Side-chain changes in a minibinder for streptomycin 6-kinase

The target is streptomycin 6-kinase from Actinomycetes.

Target sequence: MGGLYGLLHVPAPPQLVTLSSCVDRWSGELAELPRDAPVPRRQVEQAVALGRDLAVDAATDGRLIHTDLHYANVLAGDREPWLAIDPKPLSGDPHYEVAPMLWNRWDELAAAPRGIRDGVRLRFHTIVDVAGLDEHRARDWVVVRMLCNALWRLQDPPGVRRQLPTDDYLTRCITIAKSVQD

Starting minibinder sequence: MTKQDKEFIEFGKALLENFKKAFGKDELSESEYREFLSLLKASYEQIKGDLTLSFDEIVKYLN

Structure prediction before any mutation:
């Protein structure tokens, strides 16, 4: 069963920006975060190590990826637009796309009856199973992507306004990254 | 039309066919087609420096 998820991942045009080039740059930027940055040092170091390994892995590039998919398409009986309004496509790895789907529809996870960690884990495993992904590779990309999200928020210029305050945003990133690991 | 133009058109055709398979249709709804065009357009914007055709010209070849 390929579902809609697998059908999007056609061979990418070779001229698209590659996920490997992106994660190489992001890993360098993560490694430069100050020791007093409000992100746990252990998680930063993990994401740097994983990102550097993924940057040199031949499997990291080659498939069209949307980079901001919505979870709605893995729920039985629900149909919503699952593509973001402004896709940022890359030549990449379909496993990278799991993380955005753990992020969207957060209120459902926050209301999960057995706690938010169980909600994130259930959604993670549902996506992996439906899409036929390798669990370990998907987990590695989720960790890398969540720490990159944290990095990008910390790079916001002073005065930028966001709906979610920075502390809450960073907590969500770390919650997702920790939930898929344990 | 250049080799790069032809390759991008073939990519667009493959993606459109996969959208049709995903929605189980020979013709996408207006909203479904806009989702396809959005992804194709974003891909085009990264590559357009290598192409001689405009986005509108490329879309004509997908019909």
């Amino acid at each position: 069963m390929g579902g809609l998820y697998g059908l999007l991942h056609v061979p990418a045009p070779p001229q698209l920006v590659t996920l490997s080039s992106c994660v190489d740059r992001w890993s360098g930027e993560l490694a430069e975060l100050p020791r007093d940055a409000p992100v746990p040092r252990r998680q930063v170091e993990q994401a740097v190590a994983l990102g550097r390994d993924l940057a040199v892995d031949a499997a990291t590039d080659g498939r069209l990826i949307h980079t901001d998919l919505h979870y709605a398409n893995v729920l039985a009986g629900d149909r919503e637009p699952w593509l973001a309004i402004d896709p940022k496509p890359l030549s990449g790895d379909p496993h990278y796309e799991v993380a955005p789907m753990l992020w969207n529809r957060w209120d459902e996870l926050a209301a999960a009856p057995r706690g938010i960690r169980d909600g994130v884990r259930l959604r993670f495993h549902t996506i992996v199973d439906v899409a036929g992904l390798d669990e370990h590779r998907a987990r590695d990309w989720v960790v890398v992507r969540m720490l990159c999200n944290a990095l990008w928020r910390l790079q916001d210029p002073p005065g930028v306004r966001r709906q979610l305050p920075t502390d809450d945003y960073l907590t969500r990133c770390i919650t997702i990254a920790k939930s898929v690991q344990d | 039309m250049t080799k790069q133009d032809k390759e991008f058109i073939e990519f667009g055709k493959a993606l459109l066919e996969n959208f049709k398979k995903a929605f189980g249709k020979d013709e996408l709804s207006e909203s479904e087609y806009r989702e396809f065009l959005s992804l194709l357009k974003a891909s085009y914007e990264q590559i357009k420096g290598d192409l001689t055709l405009s986005f509108d010209e490329i879309v004509k070849y997908l019909n």

Every structure and every shift in binding described here is a computational prediction, not an experimental observation.

What happens when the binder takes F11V in helix 1 and E35T in helix 2? Computed binding goes down relative to the starting design, which stays the reference, meaning the best design so far. The binder's Phe11 lies against the target's Val10, Pro13 and Leu64, while the smaller valine reaches only Pro13. Thr35 gives up the contacts Glu35 makes with target Pro81 and Leu83. Either loss could be responsible.

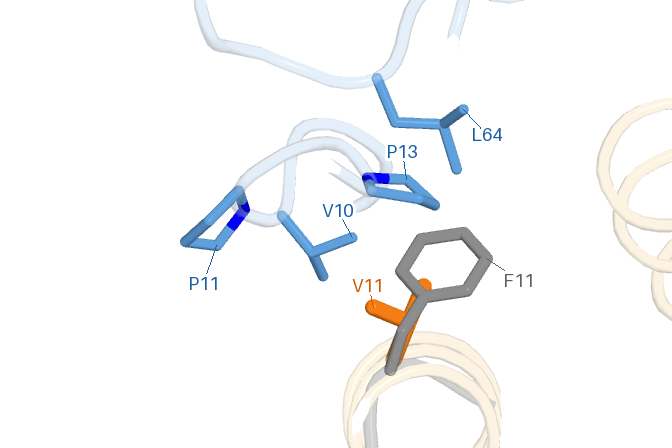
F11V beside target Val10, Pro11, Pro13 and Leu64, with the old side chain in gray, the new one in orange and target residues in blue. Each close-up shows one of several predicted models, with close polar atoms joined by dashes; some don't hold up in repeat predictions, and the text doesn't count them.

How do F11R and E35D fare at the same positions? Predicted affinity decreases sharply. The binder has no reliable placement on the target, so there are no new contacts to inspect. A likely problem is that arginine brings a charge to the nonpolar patch under Phe11, although shortening Glu35 may also contribute.

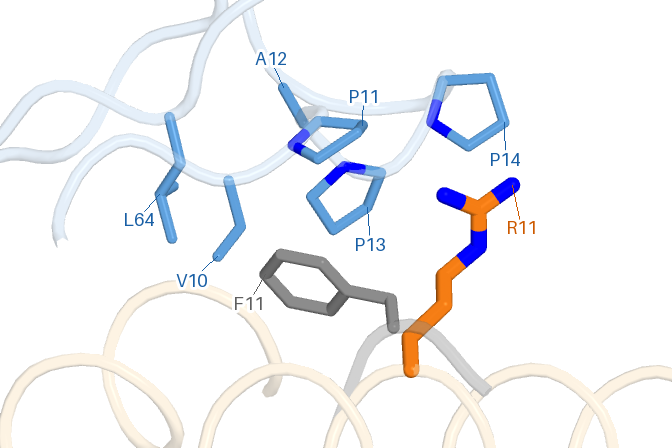
F11R with the target's Val10 to Pro14 stretch and Leu64.

What about A42T and D50Y, both in helix 2? This variant scores below the reference. Ala42 rests on the target's Pro87 and Pro89, and threonine keeps only Pro89. Tyr50 makes fuller contact with target Gln15 than aspartate does, so a gain at one spot does not guarantee a gain overall. Threonine's hydroxyl may be a poor match for the proline rings.

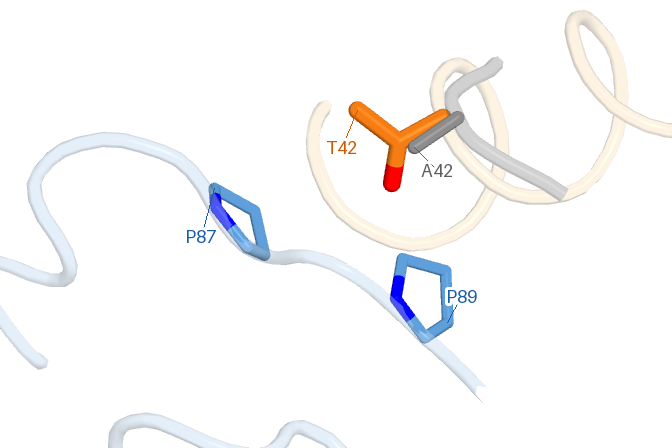
A42T next to target Pro87 and Pro89.

What comes of pairing F11S with F19L in helix 1? Predicted binding is greatly reduced, and the complex has no dependable arrangement. Two aromatic rings go at once: Phe11, and Phe19, which covers the target's Leu8 and Leu83. Leucine is still hydrophobic, but serine is small and polar, and together they probably offer too little nonpolar surface.

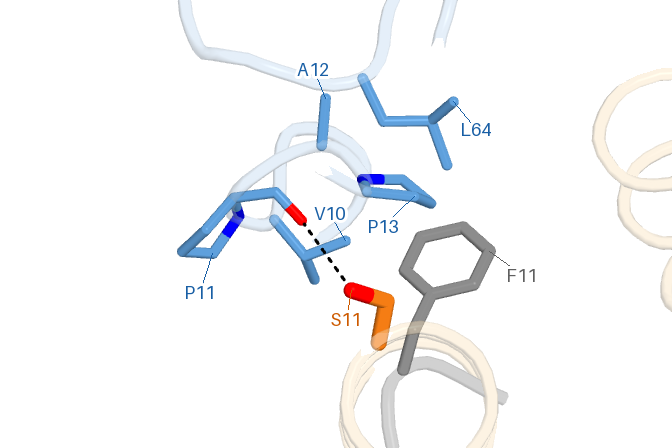
F11S among target Val10, Pro11, Ala12, Pro13 and Leu64.

How does the binder respond to F19V with S38Y? Computed binding goes down steeply, leaving its position uncertain. In the reference, Ser38 in helix 2 hydrogen-bonds to the backbone of target Ile85 and touches Pro87. Tyrosine may be too bulky there, and valine may be too short to replace Phe19, but this variant cannot separate the two.

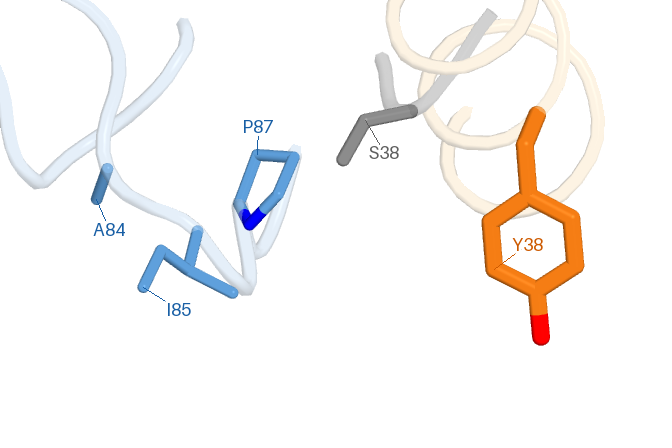
S38Y laid onto the reference's pose, near target Ala84, Ile85 and Pro87.

What do A42G and D50K do to the complex? They are predicted to destabilize it. Without alanine's methyl group, Gly42 only grazes the target's Pro87 and Pro89, and Lys50 is as marginal against target Gln15 as aspartate is. Lost packing is a plausible cause, as is glycine's tendency to loosen a helix.

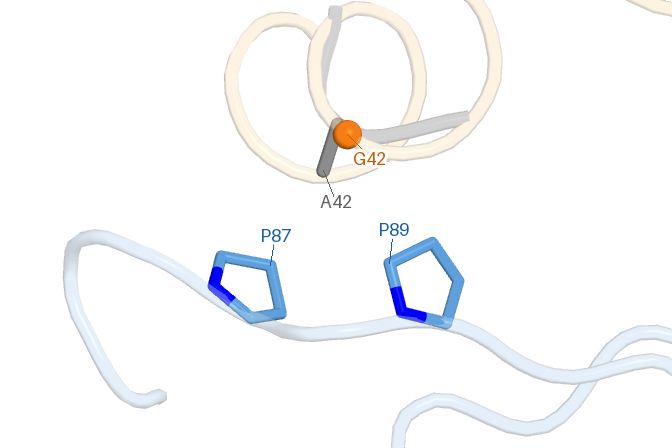
A42G facing the target's Pro87 and Pro89.

Where do F8K, E35Y and D50M together lead? The variant scores far below the reference, and no trustworthy bound structure emerges. Phe8, in helix 1, normally leans on target Pro13. Aromatic rings pair well with proline, so a charged, flexible lysine may be a poor substitute, though the two changes in helix 2 could matter as well.

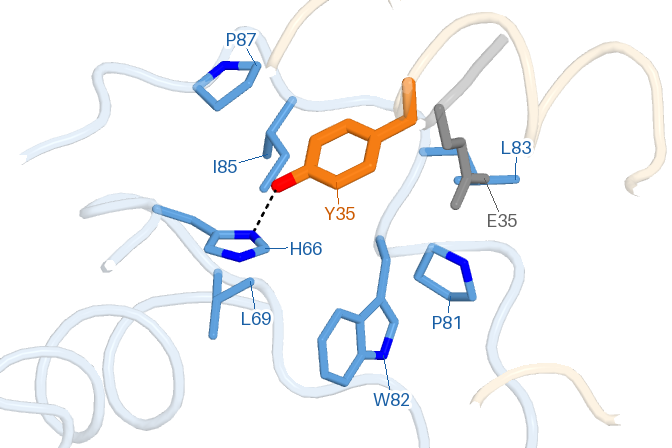
E35Y with target residues including His66, Pro81, Trp82 and Leu83.

What is the effect of D26K, S43V and D50H? Predicted affinity increases, and this variant becomes the reference. In helix 2, Ser43 only brushes the target's Leu16, Leu64 and Pro89, whereas valine settles against Pro13 and Pro89. A nonpolar side chain seems better suited to these surroundings. His50 also engages target Gln15 more fully, and the binder's unchanged Glu35 gains a salt bridge to target Arg79. Lys26, in a loop, makes no lasting contact. All three changes carry forward, and none can be credited alone.

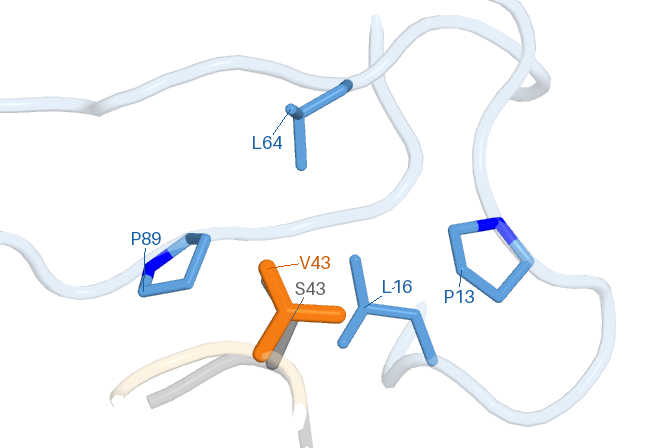
S43V amid target Pro13, Leu16, Leu64 and Pro89.

How does this new reference take L15K, S38E and A42V? Predicted binding is much reduced, with no clear docking position. Leu15 in helix 1 sits against target Leu64, while Ser38 and Ala42 lie by target Pro87 and Pro89 respectively. Two new charges near these nonpolar residues may be costly, and the effect of Val42 cannot be read in their company.

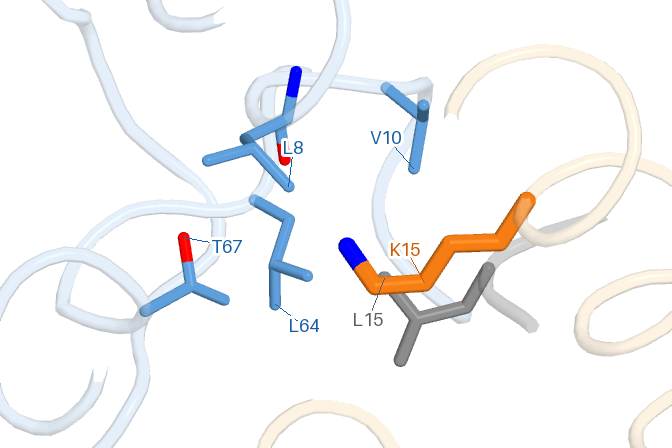
L15K near target Leu8, Val10, Leu64 and Thr67.

What if A42V comes with F11S and Q46M? Computed binding goes down a long way, and again the binder cannot be placed reliably. Besides the Phe11 ring, this variant removes the amide of Gln46 in helix 2, a residue that touches target Leu16 and hydrogen-bonds to the backbone of Val17 and Pro89. Methionine has similar reach, but its side chain cannot replace those bonds. Either loss could mask whatever valine does.

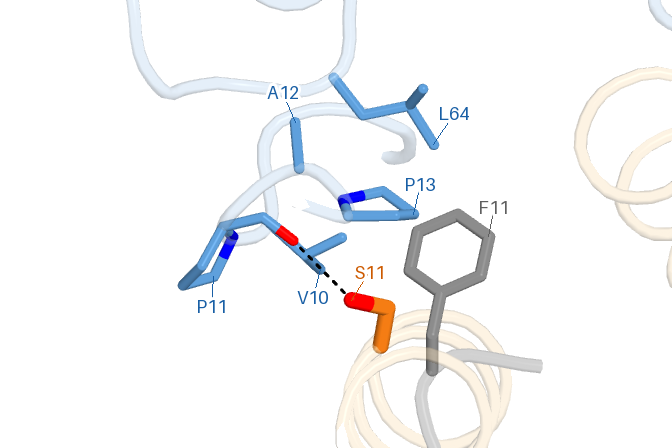
F11S alongside the target's Val10 to Pro13 segment and Leu64.

What follows from F11L, E35K and I47P? The trio is predicted to destabilize the complex severely, and its geometry is left unresolved. Leucine removes the ring at position 11, and lysine reverses the charge that pairs with target Arg79. Proline replaces Ile47, which meets target Gln15 and Leu16, and may also distort helix 2 because it cannot donate a backbone hydrogen bond.

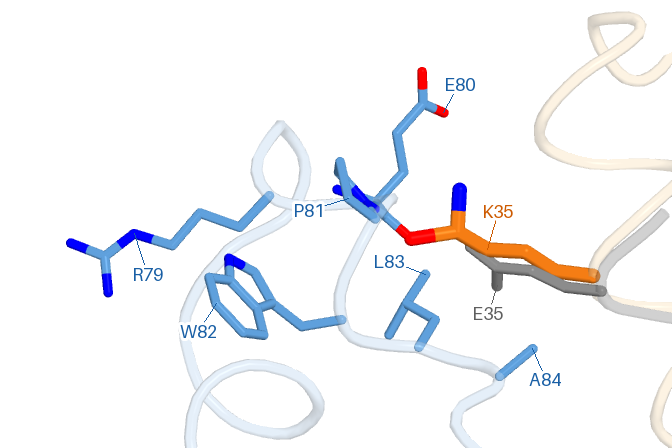
E35K beside the target segment from Arg79 to Ala84.

How do E35G and L39I in helix 2 compare? They score above the reference, and both are kept in the new one. Gly35 gives up the salt bridge to target Arg79, along with packing and a backbone hydrogen bond at Trp82, and just skims Leu83. Those interactions are evidently dispensable here. Leu39 contacts target His66 and Pro89, while Ile39 meets Leu8 and Pro87.

Helix 1 gains too, with Phe8 now against target Pro13 and Leu15 against target Leu8 and Val10. The pair may let the whole binder sit more snugly on the nonpolar surface, though the share of each change is unknown.

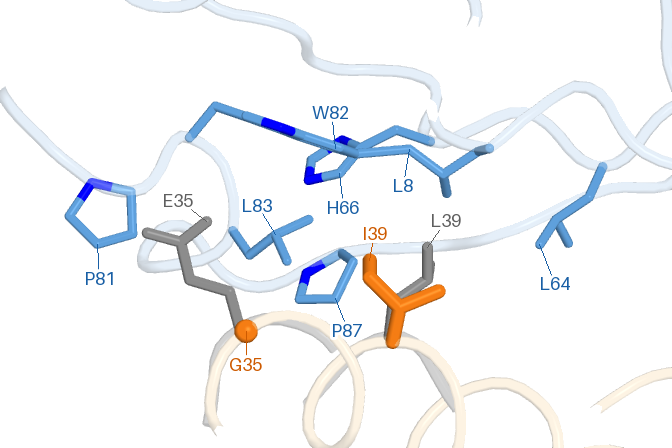
L39I and E35G with target residues including Leu8, His66, Trp82, Leu83 and Pro87.

What happens with F11V and N18V in helix 1, plus F36R in helix 2? Predicted affinity decreases greatly. Val11 again holds only target Pro13. Val18 touches target Leu7 but lacks Asn18's hydrogen bonds to the backbone of Gly6 and Leu7. Arg36, replacing a residue with no consistent contact, scarcely reaches target Trp82. Elsewhere the binder's Ala14 and Ile39 gain contacts, but Phe8, Phe23 and Val43 lose theirs with target Pro13, Leu4 and Leu64 respectively, suggesting a widespread disturbance.

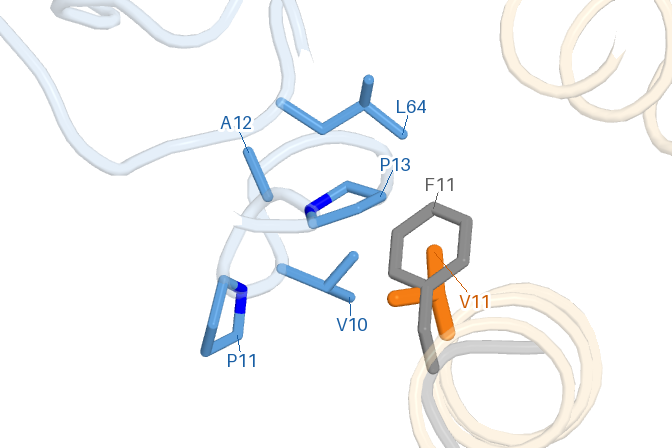
F11V shown with target Val10, Pro11, Ala12, Pro13 and Leu64.

What about I39F with A42S? Predicted binding is strongly reduced. Phe39 keeps target Leu8 and Pro87 and adds Leu64 and His66, and Ser42 still touches Pro89, so the local contacts do not explain the drop. In helix 1, Asn18 and Phe19 pick up contacts, but Phe8 leaves target Pro13 and Leu15 leaves target Leu8 and Val10. Perhaps the larger ring shifts that helix, or serine's hydroxyl sits poorly against proline.

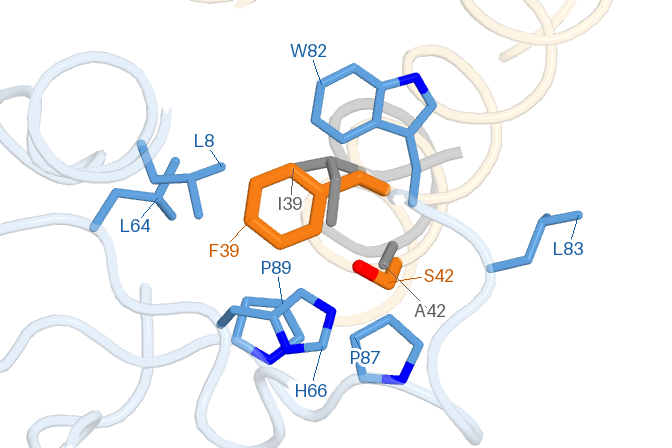
I39F and A42S with target residues including Leu8, Leu64, His66, Pro87 and Pro89.

What does A42V do alongside Q4E? Computed binding goes up, making this variant the reference. Val42 spans target Pro87 and Pro89, where alanine reaches only Pro89. Glu4 in helix 1, like the glutamine before it, hardly meets target Gln15. The binder's Gln46 trades its hydrogen bond to Pro89 for packing, while Phe23 and Ile39 lose target Leu7 and Pro87 respectively. Fuller nonpolar cover of the prolines is the likelier explanation, but the new charge could contribute.

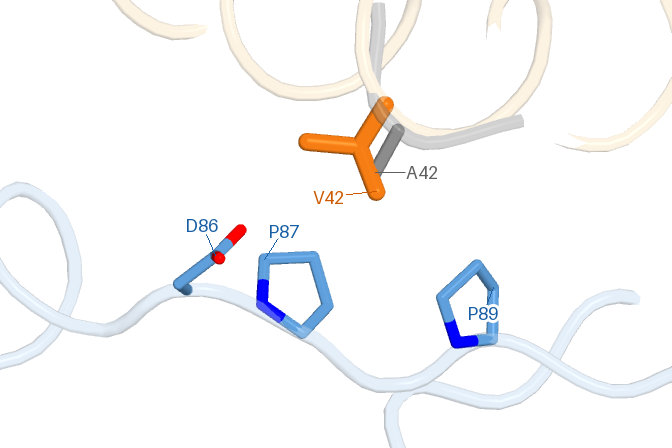
A42V beside target Asp86, Pro87 and Pro89.

How do F11Y, A14V and A22G, all in helix 1, turn out? The variant scores far below the reference. Tyr11 keeps target Val10 and Pro13 but loses Leu64, as does the binder's Leu15. Val14 presses closer to target Val10 than alanine does, Phe23 regains target Leu7, and position 22 stays in faint contact with target Leu4 and Leu7. Uncovering Leu64 may be the cost, whether through tyrosine's hydroxyl or valine's bulk, and glycine may weaken the helix.

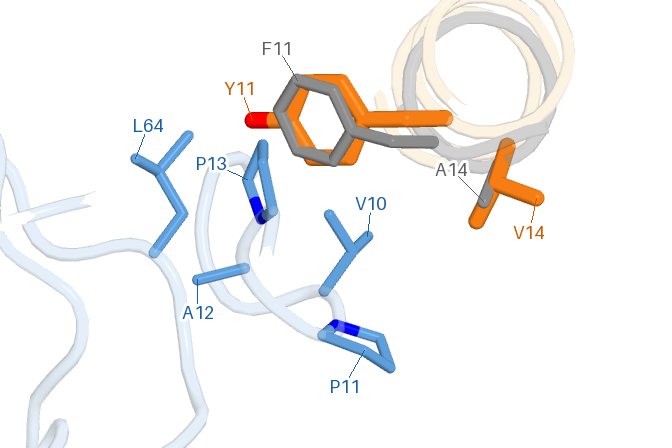
F11Y and A14V near target Val10, Pro11, Ala12, Pro13 and Leu64.

The best design overall carries Q4E, D26K, E35G, L39I, A42V, S43V and D50H. Its predicted binding is greatly improved over the start, and its interface is modelled with confidence.

Final sequence: MTKEDKEFIEFGKALLENFKKAFGKKELSESEYRGFLSILKVVYEQIKGHLTLSFDEIVKYLN

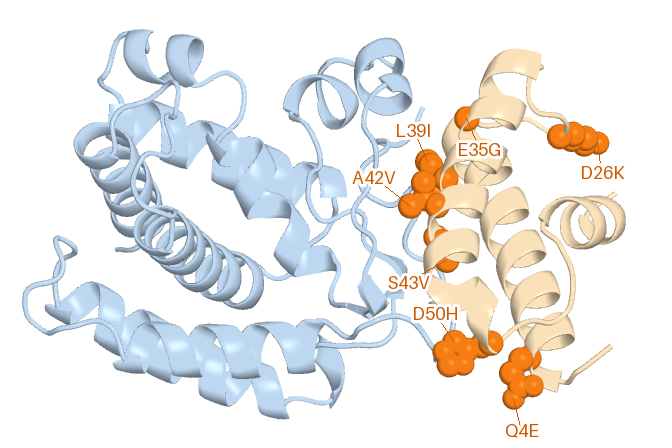
The whole final complex, with the target in pale blue, the binder in pale orange and side chains that differ from the start as orange spheres.

For this target, the predictions favor a broad nonpolar face across two helices. In helix 1, that means phenylalanine at position 11 over target Val10, Pro13 and Leu64. Every variant that replaces it scores lower, although each also carries other changes. Around it, Phe8 covers target Pro13, and Leu15, Phe19 and Phe23 together cover target Leu4, Leu7, Leu8, Val10 and Leu64. Asn18 supplies an amide for the target backbone at Gly6 and Leu7.

In helix 2, the predictions favor compact, branched hydrophobic residues: Ile39 against target Leu8, Val42 on Pro87 and Pro89, Val43 among Pro13, Leu16, Leu64 and Pro89, and Ile47 along Pro13, Gln15 and Leu16. Gln46 adds packing on target Leu16 and Pro89, and His50 on Gln15, while a salt bridge from position 35 appears optional.

They disfavor variants that put charges on the nonpolar face, shrink the rings of helix 1, or place glycine or a hydroxyl at position 42, phenylalanine at 39 or proline at 47. Keeping both helices seated appears to matter more than adding contacts at any one position.